# Shaping a nanobody against a Lactobacillus DegV family protein

Our starting design is a nanobody of 112 residues that lies across helices and neighbouring strands of its target, a DegV family protein from Lactobacillus.

Target sequence: MKIALVTDSTSVLTDQEVKDNNINVVPIPVIVGDKEYLEGVNITSAELFEKQKQGAAFPKTSQPSMGQMIELCNKLHGEGYEAIIAITLSSGISGFYQNMVNMAHNNPEYNLYPYDSKMTVRLQGYLVLAAARMIKMAWNQKLF

Starting nanobody: EVQLVESGGGLVQAGGSLRLSCVASGIDIEHAMLAWYRQPPGNERDWVATIFSTLILYADSVKGRFTVSRDNAKNTLYLQMNSLEPEDTATYYCWDPENEIWGQGTLVTVSS

In silico complex, binder last:
């Protein structure tokens, strides 16, 4: 079974980790003061930290649009992925998990499995890397 | 400290059944991502099955014969093995990829 792994940008995975593990990262808008940014697209974690040092308000996050997620799932389905695991930031601080549950229910053809990390930032990232190891071992167990 | 302890291995004739247990401590089985692996004598460890949220995946060699389940009250992962064949002879391990912890294993021997 070919399995796609999806997470949001609040996982704070490095570019190398994303490449090495074939992870699909969905950008989440980050609001600093009155300006909106997409972490991993037009702002880095370092730049965000520098803005905070300069007295910017604490950043807030939102969630990816349903259109973004439908487009990604269509792309992954078209690439031959038979299942999609989406590891989201905590449902305690975002509606993203519940939106993915609703999407999985309404679009059974995606074979979408949302997973509530119940965490964010680096702890969410570690969980994603653990899932990547399990997927690799399920597909490539006899190669190494 | 995370620990995984397998049990339930033994000698069984071909066509028989066994149920293996993996008792976890230091983690909550309900939320864990866990896998079963097996190491045939003189060979590398082979993937058997994975439980990942509501998704359960099986190696092609065991589909339809093996079933994974869990008992959250006992913090235990199970591997029900039916229609056993001599090639199922191996030491069976459970594995926690998040903590990178293996159990000590339980030996299953399937005789002809």
């Amino acid at each position: 079974m070919k399995i796609a792994l999806v997470t949001d940008s609040t996982s704070v995975l490095t570019d190398q980790e994303v490449k090495d593990n074939n992870i699909n990262v969905v950008p989440i808008p980050v609001i600093v003061g009155d300006k909106e940014y997409l972490e991993g697209v037009n702002i880095t974690s370092a730049e965000l930290f520098e803005k905070q040092k300069q007295g910017a308000a604490f950043p807030k996050t939102s969630q990816p649009s349903m259109g973004q997620m439908i487009e990604l799932c269509n792309k992954l389905h078209g690439e031959g992925y038979e299942a999609i695991i989406a590891i989201t930031l905590s449902s305690g601080i975002s509606g993203f998990y519940q939106n993915m549950v609703n999407m999985a229910h309404n679009n059974p053809e995606y074979n979408l499995y949302p997973y509530d990390s119940k965490m964010t930032v680096r702890l969410q990232g570690y969980l994603v890397l653990a899932a990547a190891r399990m997927i690799k071992m399920a597909w490539n167990q006899k190669l190494f | 400290e995370v620990q995984l302890v397998e049990s339930g291995g033994g000698l069984v004739q071909a066509g028989g059944s066994l149920r293996l247990s993996c008792v976890a401590s230091g983690i909550d089985i309900e939320h864990a991502m866990l896998a079963w692996y097996r190491q045939p004598p003189g060979n590398e460890r082979d993937w058997v099955a994975t439980i990942f949220s509501t998704l359960i995946l099986y190696a092609d060699s065991v589909k339809g014969r093996f079933t994974v389940s869990r008992d959250n009250a006992k913090n235990t992962l199970y591997l029900q093995m039916n229609s056993l064949e001599p090639e199922d002879t191996a030491t069976y391990y459970c594995w926690d990829p998040e903590n990178e912890i293996w159990g000590q294993g339980t030996l299953v021997t399937v005789s002809s």

Every structure and change in binding here is computed, not measured. Numbering is sequential along each chain, with no antibody scheme, and residues are the nanobody's unless assigned to the target.

In the first binding loop, CDR1, His31 makes a backbone hydrogen bond to target Tyr115, while Met33 rests on target Leu127, Ala130, Ala131 and Met134. CDR2 covers the strands with Phe52, Ser53, Leu55 and Leu57. Trp95, Pro97 and Glu98 of CDR3 meet the helical surface, as do framework residues Tyr37, Trp47 and Trp102. Each candidate is made from the working design, the best so far, and compared with it.

## CDR1 and the tip of CDR2

Is it true that Leu34Val leaves binding about the same? It is, by prediction, so we keep leucine. Either side chain only grazes target Met134, and a new backbone hydrogen bond from Arg45 to target Gln141 brings no evident benefit.

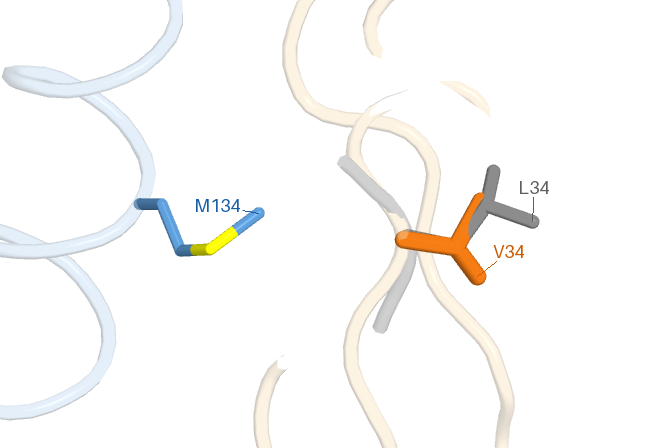
Leu34Val beside target Met134, with the old side chain gray, the new one orange and the target blue. Throughout, dashed lines are the polar contacts of just the one model drawn; the text goes by what most predictions agree on, which may be fewer bonds.

What would you anticipate from His31Ile? Predicted binding declines. The bond to target Tyr115 uses backbone, but the flat, polar histidine may help position the loop in a way branched isoleucine cannot. This candidate has no reliable placement, so that remains a guess.

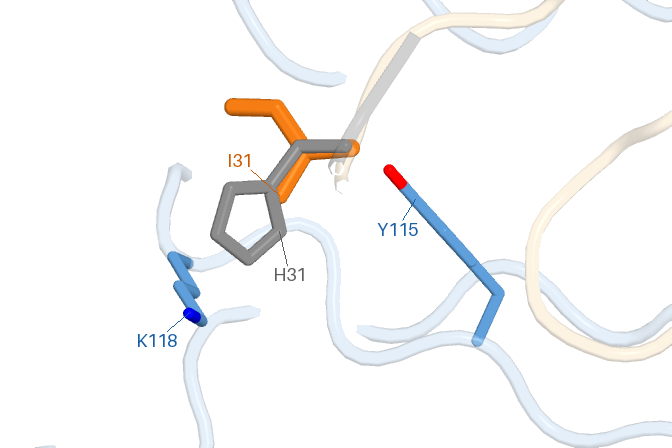
His31Ile near target Tyr115 and Lys118.

Does Leu34Thr with Thr54Val gain or lose affinity? It is predicted to lose. The original residues only brush the target, at Met134 and Tyr113 respectively, and the new arrangement is uncertain, so contacts do not explain the loss.

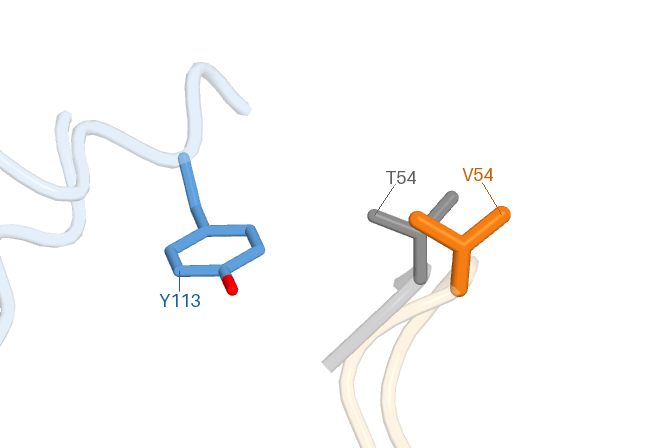
Thr54Val near target Tyr113, overlaid on the earlier pose.

Which way, if any, does Ser53Thr move binding? Downward, in the prediction. Serine lies against target Tyr115, perhaps leaving little room for an extra methyl group, though we have no dependable pose to check.

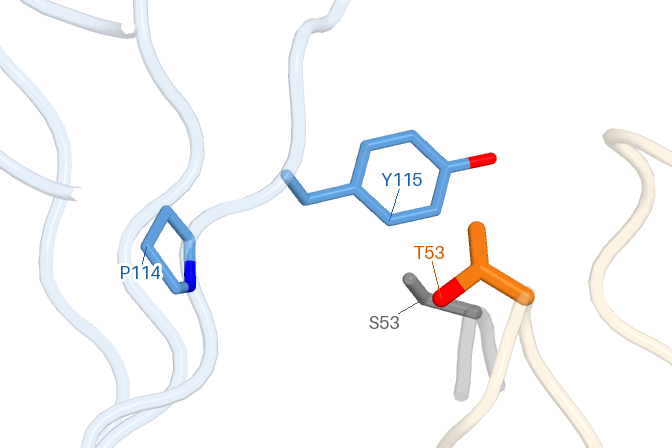
Ser53Thr near target Pro114 and Tyr115, overlaid on the earlier pose.

## Where helix meets strand

Pro97Leu binds about as well as the working design: true or false? False; it is predicted to bind better and becomes the working design. Proline touches target Met134 and makes a backbone hydrogen bond to target Arg133. Leucine instead settles among target Tyr115, Leu127, Ala130 and Ala131, a hydrophobic patch that plausibly suits its longer reach. The nanobody shifts: His31 loses its hydrogen bond, and Met33 trades target Leu127 and Ala130 for Ile85 and Tyr115.

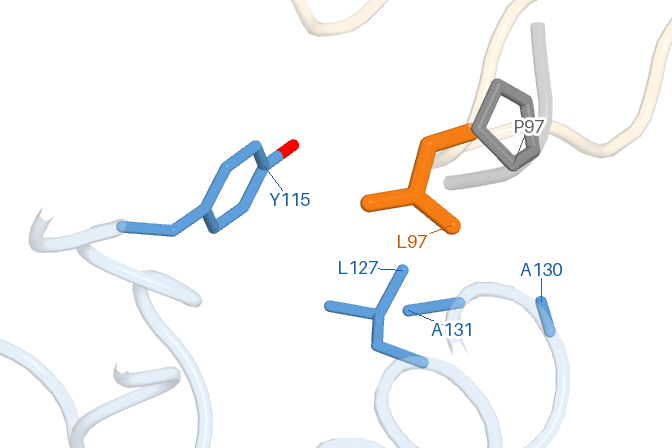
Pro97Leu among target Tyr115, Leu127, Ala130 and Ala131, with the old binder laid onto the new pose.

What do you expect from Phe52Leu with Glu98Asp? A large decline in predicted binding. Phe52 now covers target Tyr113, Pro114 and Tyr115, and Glu98 forms a salt bridge with target Lys118. The smaller replacements may fall short of these partners, but no clear pose emerges and we cannot divide the blame.

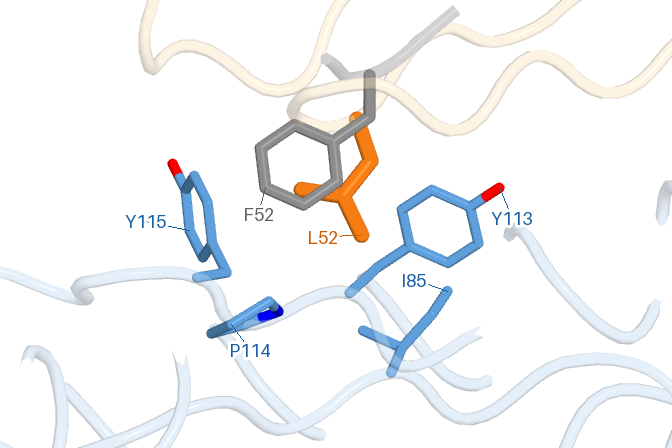
Phe52Leu beside target Ile85, Tyr113, Pro114 and Tyr115.

Is affinity gained or lost with Met33Leu? Much of the computed affinity is lost, along with any convincing placement. Flexible, unbranched methionine may fit against target Ile85 and Tyr115 where forked leucine cannot, although both are hydrophobic.

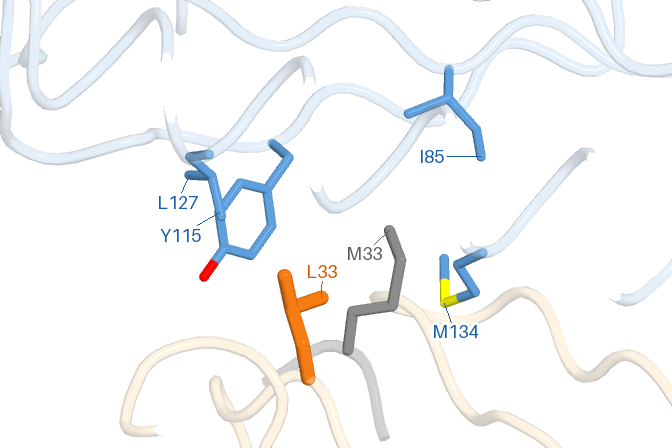
Met33Leu among target Ile85, Tyr115, Leu127 and Met134.

In which direction does Glu98Ala take binding? Modelled binding goes down. The salt bridge to target Lys118 disappears and alanine merely skims target Ala130, suggesting that the charge pair matters. Packing also changes: Phe52 leaves target Tyr113 and Pro114 and takes over target Ile85 from Met33.

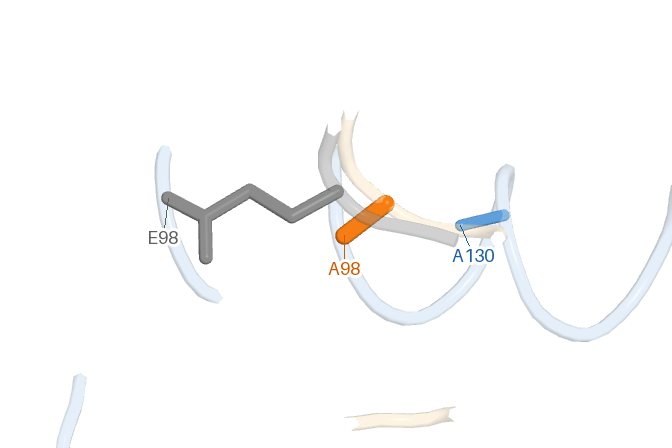
Glu98Ala near target Ala130, with the old binder laid onto the new pose.

## The rim, from target Tyr113 to Lys118

Would you agree that Thr54Ile with Glu98Lys changes little? The prediction disagrees: binding is far worse, with no settled pose. Thr54 hardly meets target Tyr113, whereas Glu98 pairs with target Lys118, which another lysine could repel. Still, this pair cannot tell us which mutation is responsible.

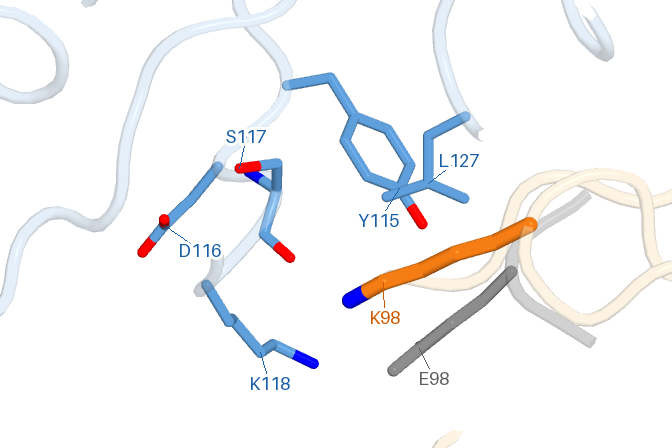
Glu98Lys near target Tyr115, Asp116 and Lys118, overlaid on the earlier pose.

What, then, would you anticipate from Thr54Ile alone? Predicted binding again falls steeply, so the charge reversal is not needed for a large loss. Threonine's faint contact with target Tyr113 does not explain this, and isoleucine cannot be placed reliably. Perhaps the position prefers a polar group.

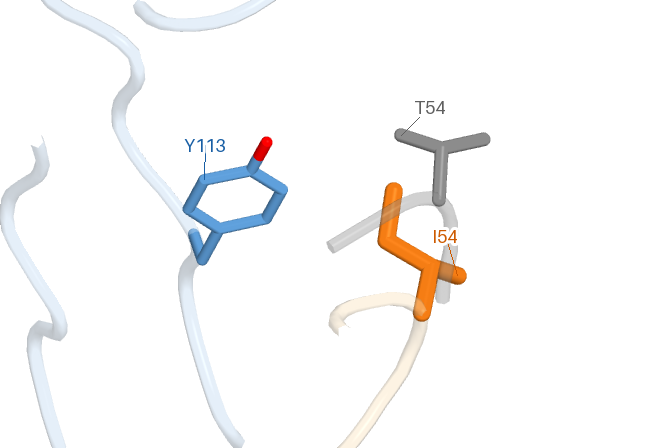
Thr54Ile beside target Tyr113.

## The hydrophobic face

Does His31Tyr with Leu97Asn strengthen or weaken binding? It greatly weakens computed binding and leaves the pose unresolved. His31 by now only grazes target Tyr115, while Leu97 fills the patch around target Leu127. Burying a polar amide there would probably be costly, though the tyrosine may contribute too.

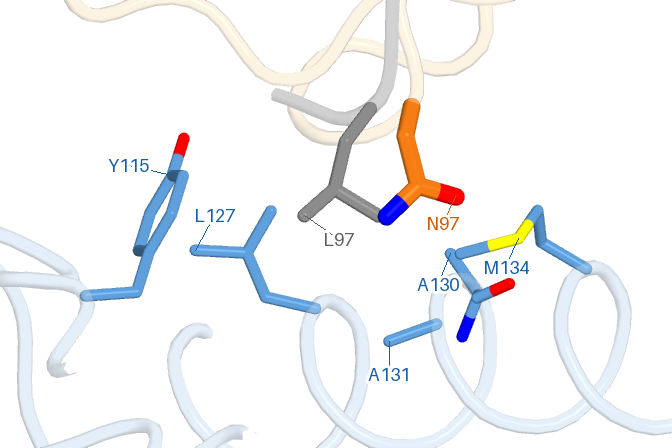
Leu97Asn among target Tyr115, Leu127, Ala130 and Ala131, overlaid on the earlier pose.

Where does Trp95Asp send binding? Downward, by prediction. Tryptophan leans on target Met134, whereas small, charged aspartate finds no lasting partner. The nanobody shifts, and His31 gains hydrogen bonds to target Tyr115 and Lys118, apparently too little to offset packing lost here and at Met33 and Phe52.

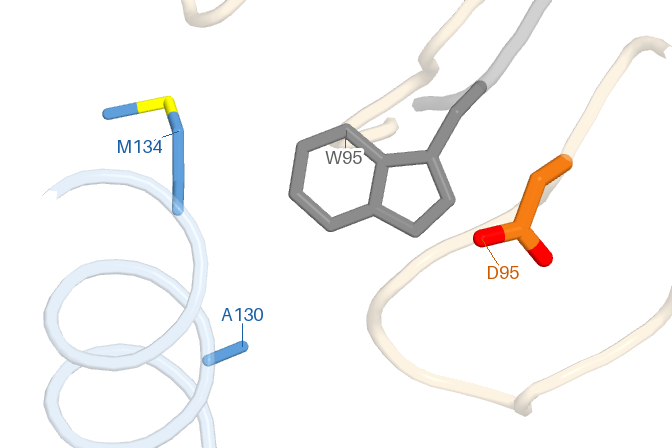
Trp95Asp near target Ala130 and Met134.

Leu57Phe with Trp95Phe preserves binding: true or false? False; modelled binding is far worse, with no trustworthy pose. A ring might crowd target Met1 and Ile3, where Leu57 sits, while shrinking Trp95 might uncover target Met134. Neither effect is isolated.

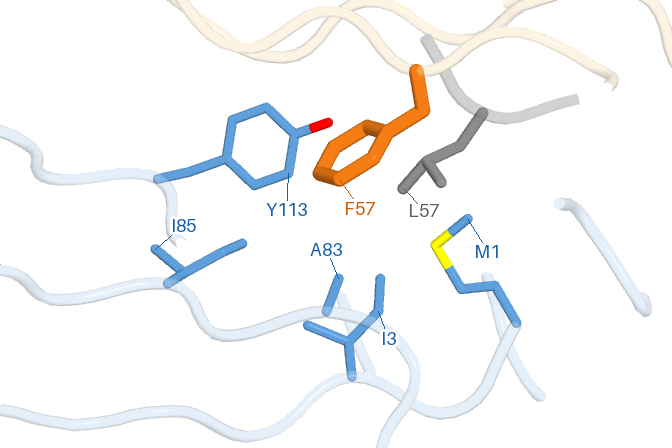
Leu57Phe near target Met1, Ile3, Ala83, Ile85 and Tyr113.

What should follow from Met33Trp with Thr54Val? A steep drop in predicted binding, again without a clear placement. Tryptophan may be too bulky for methionine's place against target Ile85 and Tyr115, but valine also removes a hydroxyl near target Tyr113, so either could be at fault.

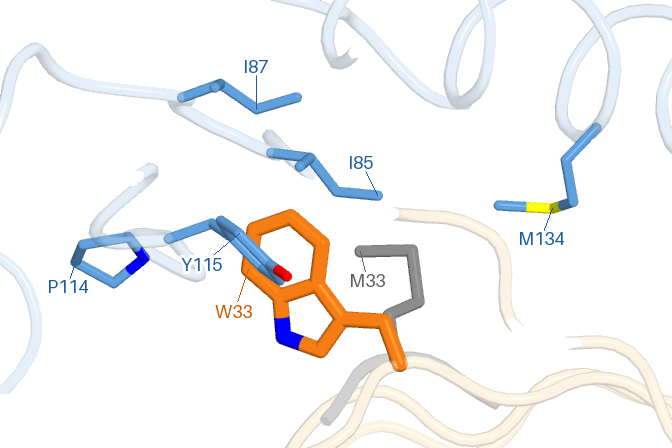
Met33Trp among target Ile85, Tyr115 and Met134, overlaid on the earlier pose.

## Along CDR2

Does Thr54Arg with Leu57Arg gain or lose affinity? It gains a great deal of predicted affinity, and both mutations join the working design. Position 57 leaves target Met1 and Ile3 to lie against target Ala138 and Trp139, hydrogen bonding to that alanine's backbone. Arginine suits such a site because its long stem packs while its tip donates hydrogen bonds.

Meanwhile, Met33 leaves the strands to join Tyr37 on target Met134, and Thr50 reaches target Trp139. Arg54 only brushes target Asn111 and Tyr113, but without separate candidates neither arginine earns sole credit.

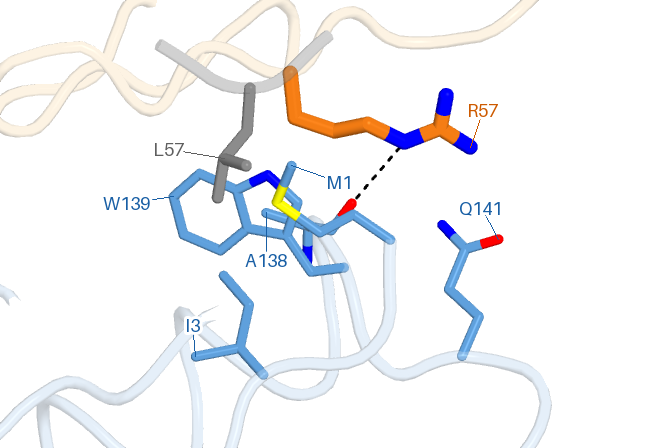
Leu57Arg with target Met1, Ile3, Ala138 and Trp139.

Which way does Phe52Leu with Arg57Ile move binding? Sharply downward, in the prediction. Leu52 keeps target Ile85 and adds Ile135 but gives up the target's Tyr113 and Tyr115. Ile57 touches target Ile3, losing arginine's hydrogen bond and its packing at target Ala138 and Trp139. The pose shifts, and both losses may matter.

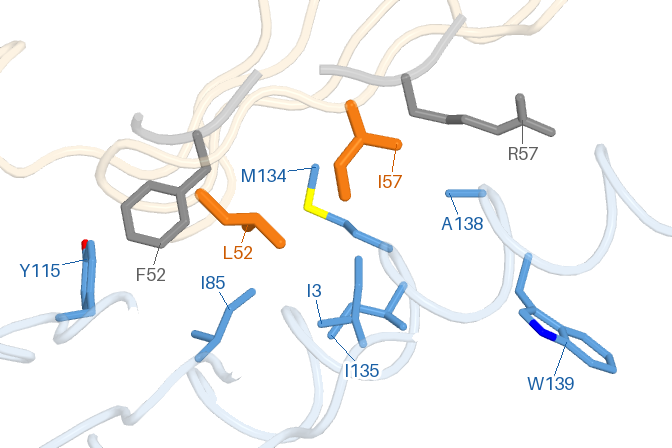
Phe52Leu and Arg57Ile with target Ile3, Ile85, Tyr115, Ile135, Ala138 and Trp139.

Is it true that Ser53Leu with Leu55Ile matches the working design? No; it is predicted to bind far worse, in a different pose. Position 53 moves from target Tyr113 to Ile87 and Tyr115. Position 55 keeps target Ile85 and Tyr113 but exchanges target Met1, Ala83 and Trp139 for Phe144. Added bulk, altered branching or both may unseat the loop.

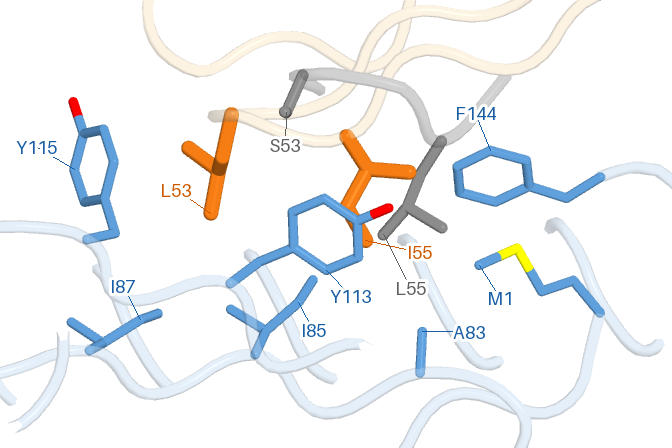
Ser53Leu and Leu55Ile with target Met1, Ile85, Ile87, Tyr113, Tyr115 and Phe144.

## Within CDR3

What would you anticipate from Asn99Gly? Predicted binding improves, and we keep the mutation. Neither residue holds a lasting contact with the target, but neighbouring Glu100 now rests on target Ala130. Glycine's backbone freedom may let the loop settle more comfortably.

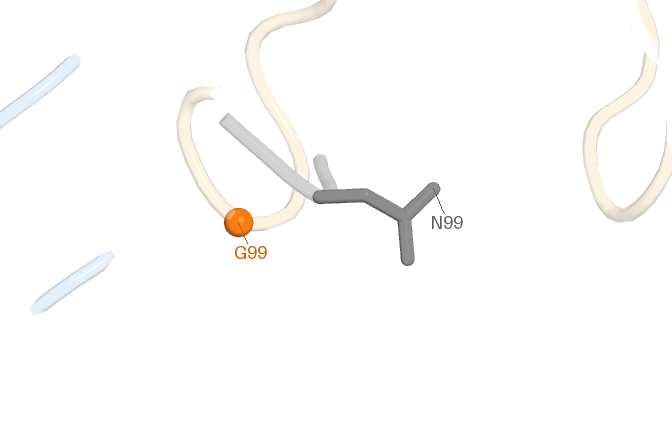
Asn99Gly, with no target residue near enough to draw.

## What this target wants

The best design overall carries Thr54Arg, Leu57Arg, Pro97Leu and Asn99Gly. It is predicted to bind far better than the start, with a confidently modelled interface.

Final nanobody: EVQLVESGGGLVQAGGSLRLSCVASGIDIEHAMLAWYRQPPGNERDWVATIFSRLIRYADSVKGRFTVSRDNAKNTLYLQMNSLEPEDTATYYCWDLEGEIWGQGTLVTVSS

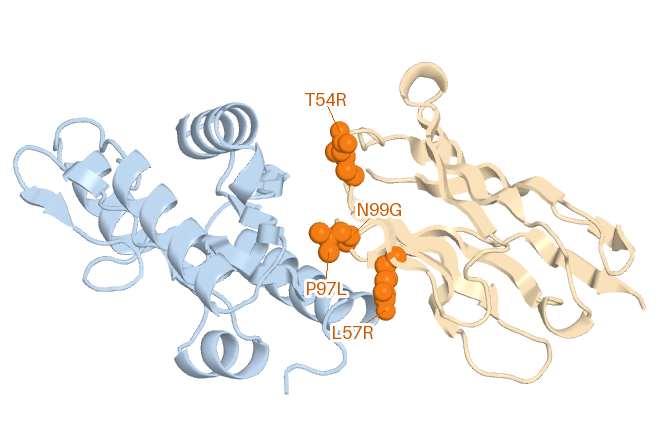
The final complex, with the target pale blue, the binder pale orange and the mutated side chains as orange spheres.

The predictions favor a closely fitted hydrophobic centre. Leu97 fills the target's patch of Tyr115, Leu127, Ala130 and Ala131, while Phe52 and Leu55 cover the strands. Met33, Tyr37, Thr50 and Trp95 surround target Met134, with Trp47 on target Met137 and Ala138.

Around that centre, they favor long polar side chains: Arg57 bonded to the backbone of target Ala138, Glu98 paired with target Lys118, and Glu100 with target Arg133. They also favor small serine at 53, a polar residue at 54, histidine over isoleucine at 31, and flexible glycine at 99. They argue against putting aspartate at 95, removing the charge at 98, or assuming that a modest swap such as Met33Leu or Ser53Thr is harmless.